Design review of a minibinder against a Parvibaculum PAS domain

The binder covered a mixed surface on a PAS domain-containing protein from Parvibaculum sp., where nonpolar side chains from helices and strands lay among charged ones. It was a 65-residue minibinder that met this surface mainly through two helices. All structures and outcomes here were computed predictions, and none was a laboratory measurement.

Target sequence: MSIDELEDVKEDFRSGRGPELLDAPSHPTVARLHAYLEQKRQGRPFTDRGDIRPAEIAPLLPHLVVLDVLDGGNDFRVRIWGTALVELMREERTGQLLSEFGREPRIPTDATELRRRWLTISKLTLKRREAIFFRSPTVSPKRAFMTYHGMFAPLTAGNAEIGQIFGIMVSVLHTGRQK

Starting binder sequence: SEELERLEEREKFLGESIQNMKRSFERNKDEMDKDEREWYLDFLAAYPQQYFQVARKRREEAKRQ

Predicted starting complex, target first:
């Protein structure tokens, strides 16, 4: 991480930009996971984690983020952190609590804002009891040409209560943005 | 070449990421019952495909050099 990239990240945090909620998937890869989950749900209130077969969604696996719901939704633990997310965010977060995000960052990070974004979307997914679609700017000005597109969907995990959030995030170059 | 260097870097990064996921599973598996652990193991077993594809491309590119 260069000095210029560090300063760009700090500037993004000061801008205060956050996720935009959407009515539908804003990326074909997100739409593929959504369609898959809807097919597995078969009209029930929720898809169950046991309905998911990784081999059926192999192309999507790099982009996945799966969270276990803890303490009634007061915190969440990362169970799957896709390999594309590691590449894009430069952090391996498997096993981490959302409340611990930004604890020992590999690049300068506004840890309070990072935790706020992740906890807010995750709690909203539980509150809405349905898939949440979003589009989010990057936190780095040097990566301002990139936008994250995503979905968090609630799943049951072997009983009637929501026990997991099954999510996907992909990045897209923002056409026409050059600095 | 730049392409070979890019593929080598990607291969190393993916390999490290998969190992970190496995280690994180090992650290957390005692919180899980047997069905949860089997679910995670089945799920994580599907991830090496991306690594093998990049490794294959890296080997093919190295032969061109």
């Amino acid at each position: 991480m260069s000095i210029d990239e560090l300063e760009d990240v700090k500037e993004d945090f000061r801008s205060g930009r956050g996720p935009e909620l959407l009515d539908a998937p804003s990326h074909p890869t997100v739409a593929r996971l959504h369609a898959y989950l809807e097919q597995k749900r078969q009209g029930r209130p929720f898809t169950d984690r046991g309905d998911i077969r990784p081999a059926e969604i192999a192309p999507l696996l790099p982009h996945l983020v799966v969270l276990d719901v803890l303490d009634g939704g007061n915190d969440f633990r990362v169970r799957i952190w896709g390999t594309a997310l590691v590449e894009l965010m430069r952090e391996e977060r498997t096993g981490q609590l959302l409340s611990e995000f930004g604890r020992e960052p590999r690049i300068p990070t506004d840890a309070t804002e990072l935790r706020r974004r992740w906890l807010t979307i995750s709690k909203l997914t539980l509150k809405r009891r349905e898939a949440i679609f979003f589009r989010s700017p990057t936190v780095s000005p040097k990566r301002a040409f990139m936008t994250y597109h995503g979905m968090f969907a609630p799943l049951t995990a072997g009983n009637a209560e929501i026990g997991q959030i099954f999510g996907i995030m992909v990045s897209v170059l923002h056409t026409g943005r050059q600095k | 070449s730049e392409e070979l260097e890019r593929l080598e870097e990607r291969e190393k990064f993916l390999g490290e990421s998969i190992q970190n996921m496995k280690r994180s599973f090992e650290r957390n598996k005692d919180e899980m019952d047997k069905d949860e652990r089997e679910w995670y193991l089945d799920f994580l077993a599907a991830y090496p495909q991306q690594y093998f594809q990049v490794a294959r491309k890296r080997r093919e590119e190295a032969k061109r050099q």

At the start, the binder's second helix laid Trp39, Phe43 and Tyr47 across a patch that included the target's Pro54, Leu61, Val66, Ile80 and Phe166. Its first helix ran past the target's Thr83, Val86, Glu87 and Glu92. Every substitution below was made in the binder, on the running best, which was initially the starting design.

1. The first candidate changed phenylalanine 13 to leucine, in the first helix, where the ring had rested against the target's Val86 and Glu87. The predicted effect on binding, judged against the running best, was neutral, and the substitution was not kept. Leu13 reached the same residues, suggesting that a smaller nonpolar side chain could do the ring's job.

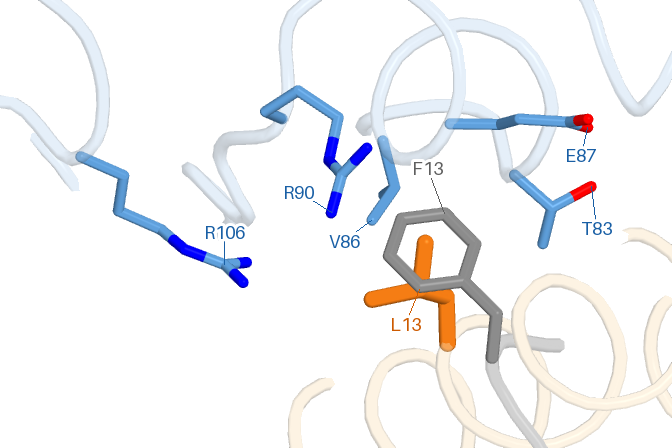
Phenylalanine 13 to leucine near the target's Thr83, Val86 and Glu87, with the old side chain gray, the new one orange and target residues blue. In every panel, a dashed line is a polar contact in that particular model; some don't hold up in repeat predictions, and the text doesn't count them.

2. This candidate changed glutamine 50 to histidine, in the second helix. Gln50 had touched the target's Pro62 and hydrogen-bonded to Thr83. The resulting binder was predicted to grip just as firmly as the running best, which stayed in place. His50 met the target's Pro59 instead, while binder Trp39 gained contacts and Phe43 and Tyr47 lost some. These changes may have balanced out.

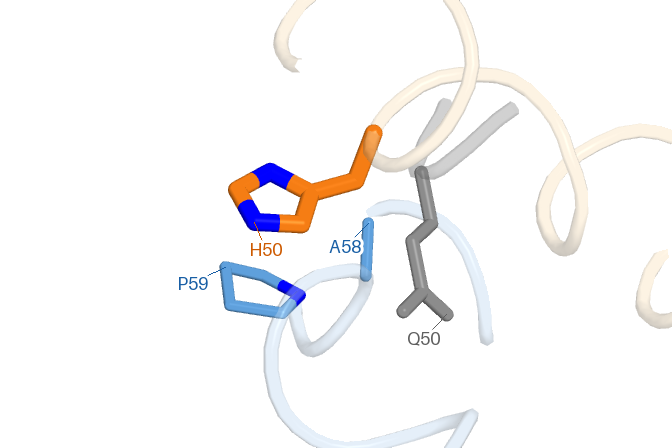
Glutamine 50 to histidine near the target's Ala58 and Pro59, with the old binder laid onto the new pose.

3. The substitution of phenylalanine 43 to leucine fell in the second helix, at a ring that lay among the target's Ile52, Pro54, Leu61, Ile80 and Phe166. It was likely a setback for predicted binding and was dropped. The variant could not be placed reliably on the target. Leucine is also hydrophobic, so the likely problem was the loss of a broad, flat ring that fitted this patch.

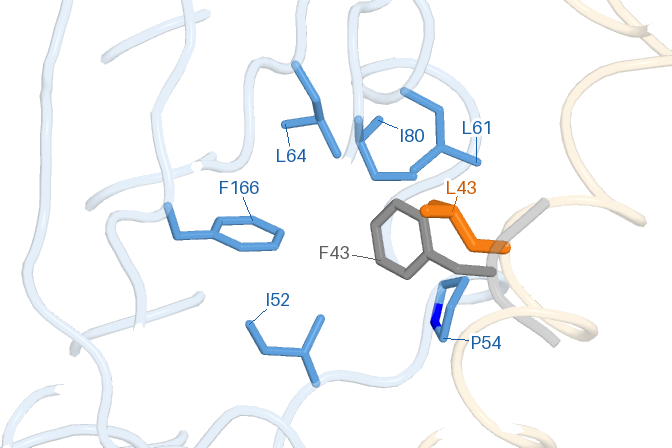
Phenylalanine 43 to leucine among the target's Ile52, Pro54, Leu61, Leu64, Ile80 and Phe166.

4. Next came glutamate 36 to aspartate, early in the second helix, where Glu36 had formed a salt bridge with the target's Arg49. Versus the running best, the candidate was predicted to bind equally well, and glutamate stayed. Asp36 preserved the bridge despite being a carbon shorter, which suggested that charge mattered more than reach.

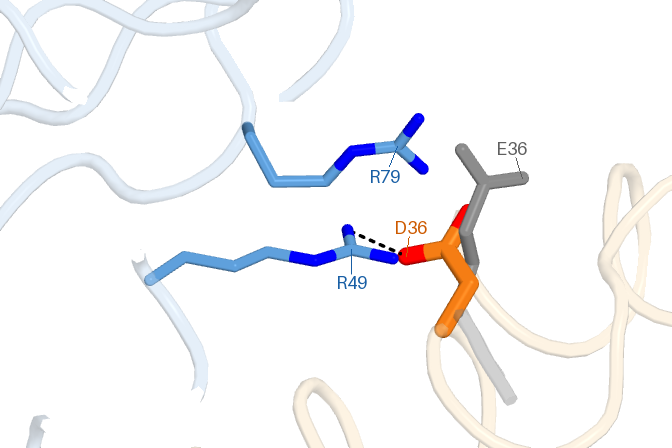
Glutamate 36 to aspartate beside the target's Arg49 and Arg79.

5. This candidate changed asparagine 20 to leucine, at a first-helix position that had leaned against the target's Glu92. The substitution was expected to lower affinity and was not kept. No dependable pose emerged, leaving the cause uncertain. A polar amide may simply have been a better neighbor for that carboxylate than a hydrocarbon.

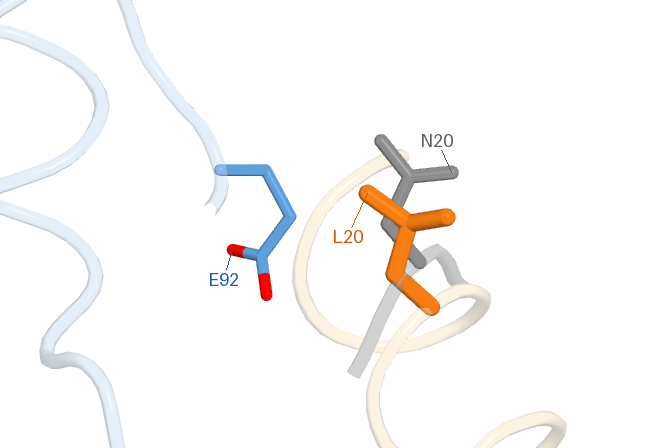
Asparagine 20 to leucine beside the target's Glu92.

6. The substitution of glutamate 36 to arginine reversed the charge of the residue paired with the target's Arg49. Once it was made, the predicted interaction was severely undermined, and the candidate was discarded. Its placement was unreliable, but repulsion was a plausible cause, since the target's Arg77 and Arg79 also lay nearby. That reading fitted the tolerance for aspartate.

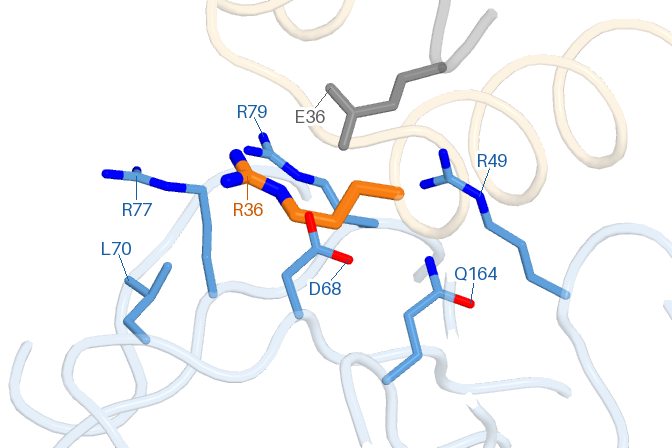
Glutamate 36 to arginine near the target's Arg49, Asp68, Arg77 and Arg79, with the variant laid onto the earlier design's pose.

7. This candidate changed serine 17 to lysine, in the first helix. The short serine had only grazed the target's Thr83, Val86 and Glu92. The predicted effect on binding was an improvement, and the candidate became the running best. Lys17 lay against Thr83, formed a salt bridge with Glu92, and hydrogen-bonded to Thr94 and the backbone of Trp81. Its length probably brought a positive charge to partners that serine could not engage. The pose also shifted, with binder Leu14 and Asn20 losing contacts and Phe13 and Trp39 gaining some.

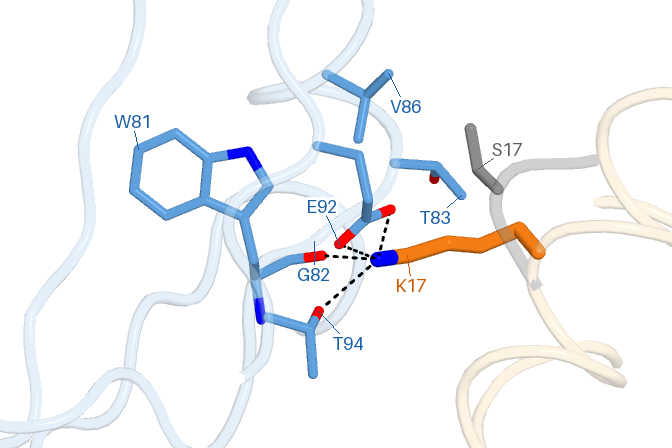
Serine 17 to lysine near the target's Trp81, Thr83, Glu92 and Thr94.

8. The substitution of arginine 6 to glutamine came early in the first helix, at a residue with no lasting target contact. It yielded a binder predicted to hold on as firmly as the running best, and it was not retained. Gln6 also stayed clear of the target, which probably explained the tolerance. Elsewhere, binder Asn20, Ser24 and Glu31 gained contacts while Trp39 lost some.

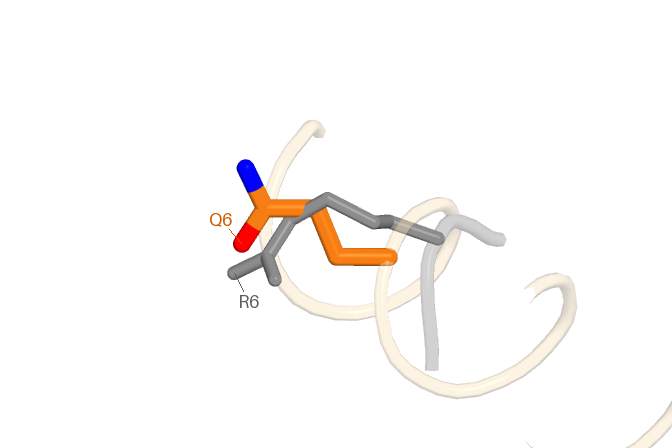
Arginine 6 to glutamine, with no target residue close enough to be drawn.

9. Next came phenylalanine 52 to glutamate, at a second-helix position that had not engaged the target consistently. It was likely an improvement in predicted binding, and it joined Lys17 in the running best. Glu52 made no lasting contact either. The changes elsewhere resembled those in neutral candidate 8, so the contacts did not explain the gain. Replacing an unengaged hydrophobic ring with a charge may have favored the binder's own structure.

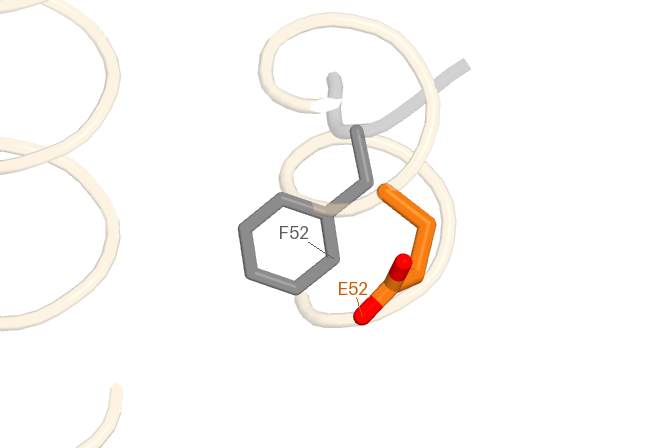
Phenylalanine 52 to glutamate, with the old binder laid onto the new pose and no target residue close enough to be drawn.

10. This candidate combined serine 24 to isoleucine, phenylalanine 43 to methionine and alanine 46 to serine. Ser24, in the first helix, had touched the target's Thr94. In the second, Phe43 had occupied the hydrophobic patch and Ala46 had brushed the target's Pro54 and Leu61. Versus the running best, the candidate was predicted to bind far worse, and it was dropped. It had no trustworthy pose. Losing the ring was a suspect, given candidate 3, but the three effects could not be separated.

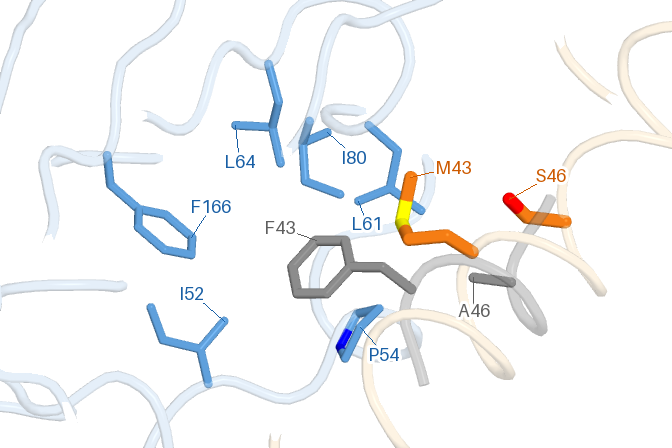
Phenylalanine 43 to methionine and alanine 46 to serine near the target's Pro54, Leu61, Ile80 and Phe166.

11. This candidate combined glutamate 31 to tyrosine, tryptophan 39 to methionine and phenylalanine 43 to tryptophan. Glu31, closing the first helix, had formed salt bridges with the target's Arg77 and Arg79. Trp39 had lain against the target's Arg49, Val66, Arg79, Ile80 and Gln164, with Phe43 in the adjoining patch. The set was expected to lower affinity sharply and was discarded. The complex could not be modelled with confidence. Lost charge pairing, a slimmer side chain at 39 and crowding at 43 could each have contributed.

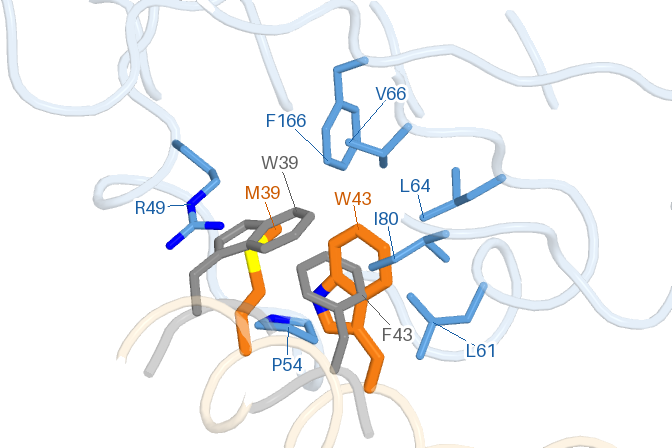
Phenylalanine 43 to tryptophan and tryptophan 39 to methionine near the target's Arg49, Leu61, Val66, Ile80 and Phe166.

12. The substitution of glutamine 50 to leucine replaced a side chain that by then hydrogen-bonded to the backbone of the target's Ala58. Once it was made, the predicted interaction was greatly weakened, and the running best stood. Leu50 touched the target's Pro62 but could not form that bond, and binder Glu31 eased away from the target's Arg77. These modest changes did not explain so large a loss, especially as histidine had been tolerated earlier.

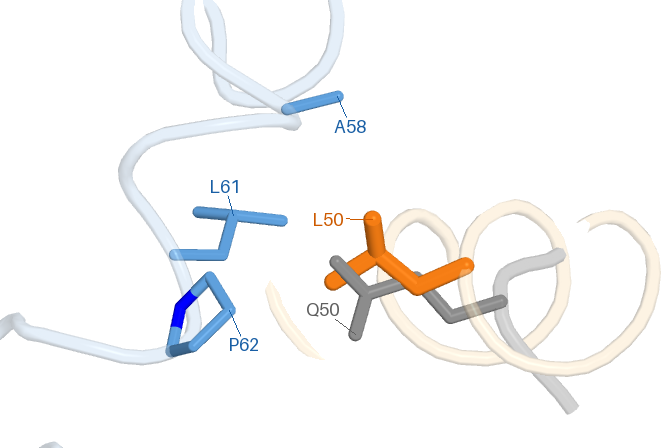
Glutamine 50 to leucine near the target's Ala58, Leu61 and Pro62.

13. This candidate combined phenylalanine 13 to leucine, aspartate 35 to glycine and glutamine 50 to leucine. Phe13 had rested on the target's Thr83, Val86 and Glu87. In the second helix, Asp35 had skimmed the target's Arg49, and Gln50 had bonded to the Ala58 backbone. The predicted effect on binding was an improvement, and all three entered the running best. Leu13 kept the ring's partners, Gly35 remained marginal, and Leu50 met both Leu61 and Pro62. Binder Phe43 gained the target's Leu64 and Ala46 gained Pro54, while the first helix loosened around the target's Glu92 and Thr94. The second helix may have seated better as a result of the combination. Leu50 alone had fared poorly, Leu13 alone had been neutral in the starting design, and Gly35 was never tried alone, so none could take sole credit.

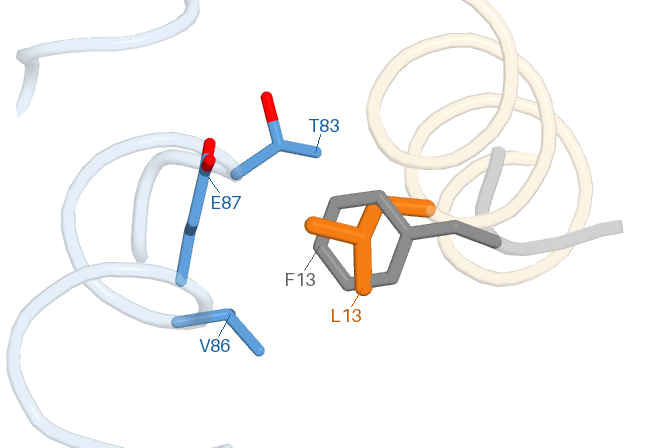
Phenylalanine 13 to leucine beside the target's Thr83, Val86 and Glu87.

14. Next came aspartate 33 to glutamine, in the loop between the helices, where Asp33 had formed a salt bridge with the target's Arg49. The resulting binder was predicted to grip less firmly than the running best and was set aside. Gln33 made no lasting contact. Binder Lys34 gained a backbone hydrogen bond to Arg49, but this apparently could not replace the charge pair.

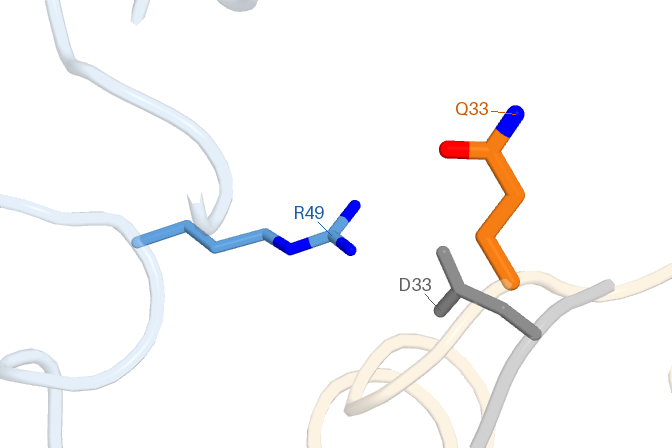
Aspartate 33 to glutamine beside the target's Arg49.

15. This candidate changed arginine 10 to tyrosine, in the first helix. Arg10 had begun in a salt bridge with the target's Glu87 but by then only grazed it. The substitution was likely a setback for predicted binding, and arginine stayed. Tyr10 touched and hydrogen-bonded to the target's Thr83, and binder Asn20 regained the target's Glu92, while Ala46 lost Pro54. The contacts did not clearly explain the decline, though removing a positive charge near Glu87 may have mattered.

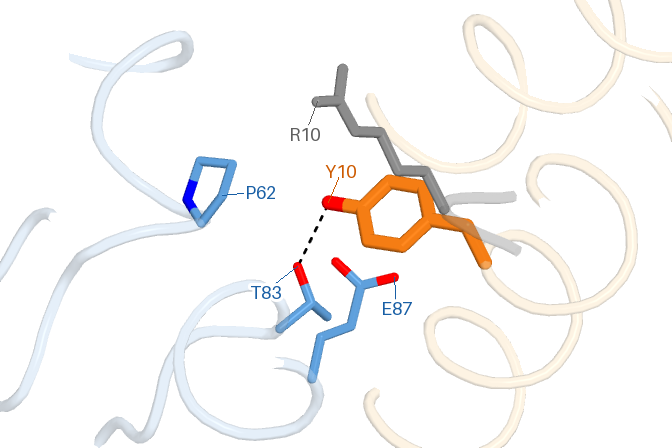
Arginine 10 to tyrosine near the target's Pro62, Thr83 and Glu87.

The best design overall was candidate 13, carrying Leu13, Lys17, Gly35, Leu50 and Glu52. It was predicted to bind far better than the start, and its interface was modelled with confidence.

Final binder sequence: SEELERLEEREKLLGEKIQNMKRSFERNKDEMDKGEREWYLDFLAAYPQLYEQVARKRREEAKRQ

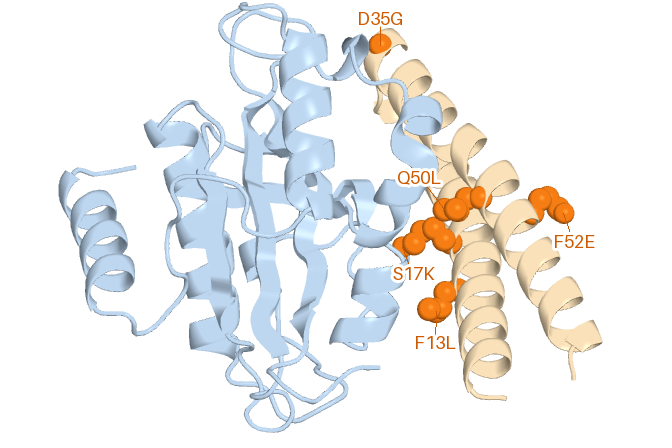
The whole final complex, with the target pale blue, the binder pale orange and the side chains that differ from the start as orange spheres.

The predictions favored a hydrophobic center on the binder's second helix. Phe43 covered the target's Pro54, Leu61, Leu64, Ile80 and Phe166, flanked by Trp39 on Val66 and Ile80 and by Tyr47 on Leu61. Every candidate that replaced Phe43 fared worse, although only leucine was tried alone. Trp39 was changed only alongside other residues, and Tyr47 was never varied. Leucine at 50 was favored only together with Leu13 and Gly35.

Around that center, the predictions favored complementary charges: acidic side chains at binder positions 33 and 36, facing the target's Arg49 and Arg79, and lysine at 17, reaching the target's Glu92, Thr94 and Trp81 backbone. Position 13 accepted leucine or phenylalanine against the target's Val86, and position 52, off the interface, did better with glutamate than phenylalanine. The changes to avoid were a positive charge at 36, a neutral amide at 33, leucine at 20, tyrosine at 10 and loss of the phenyl ring at 43.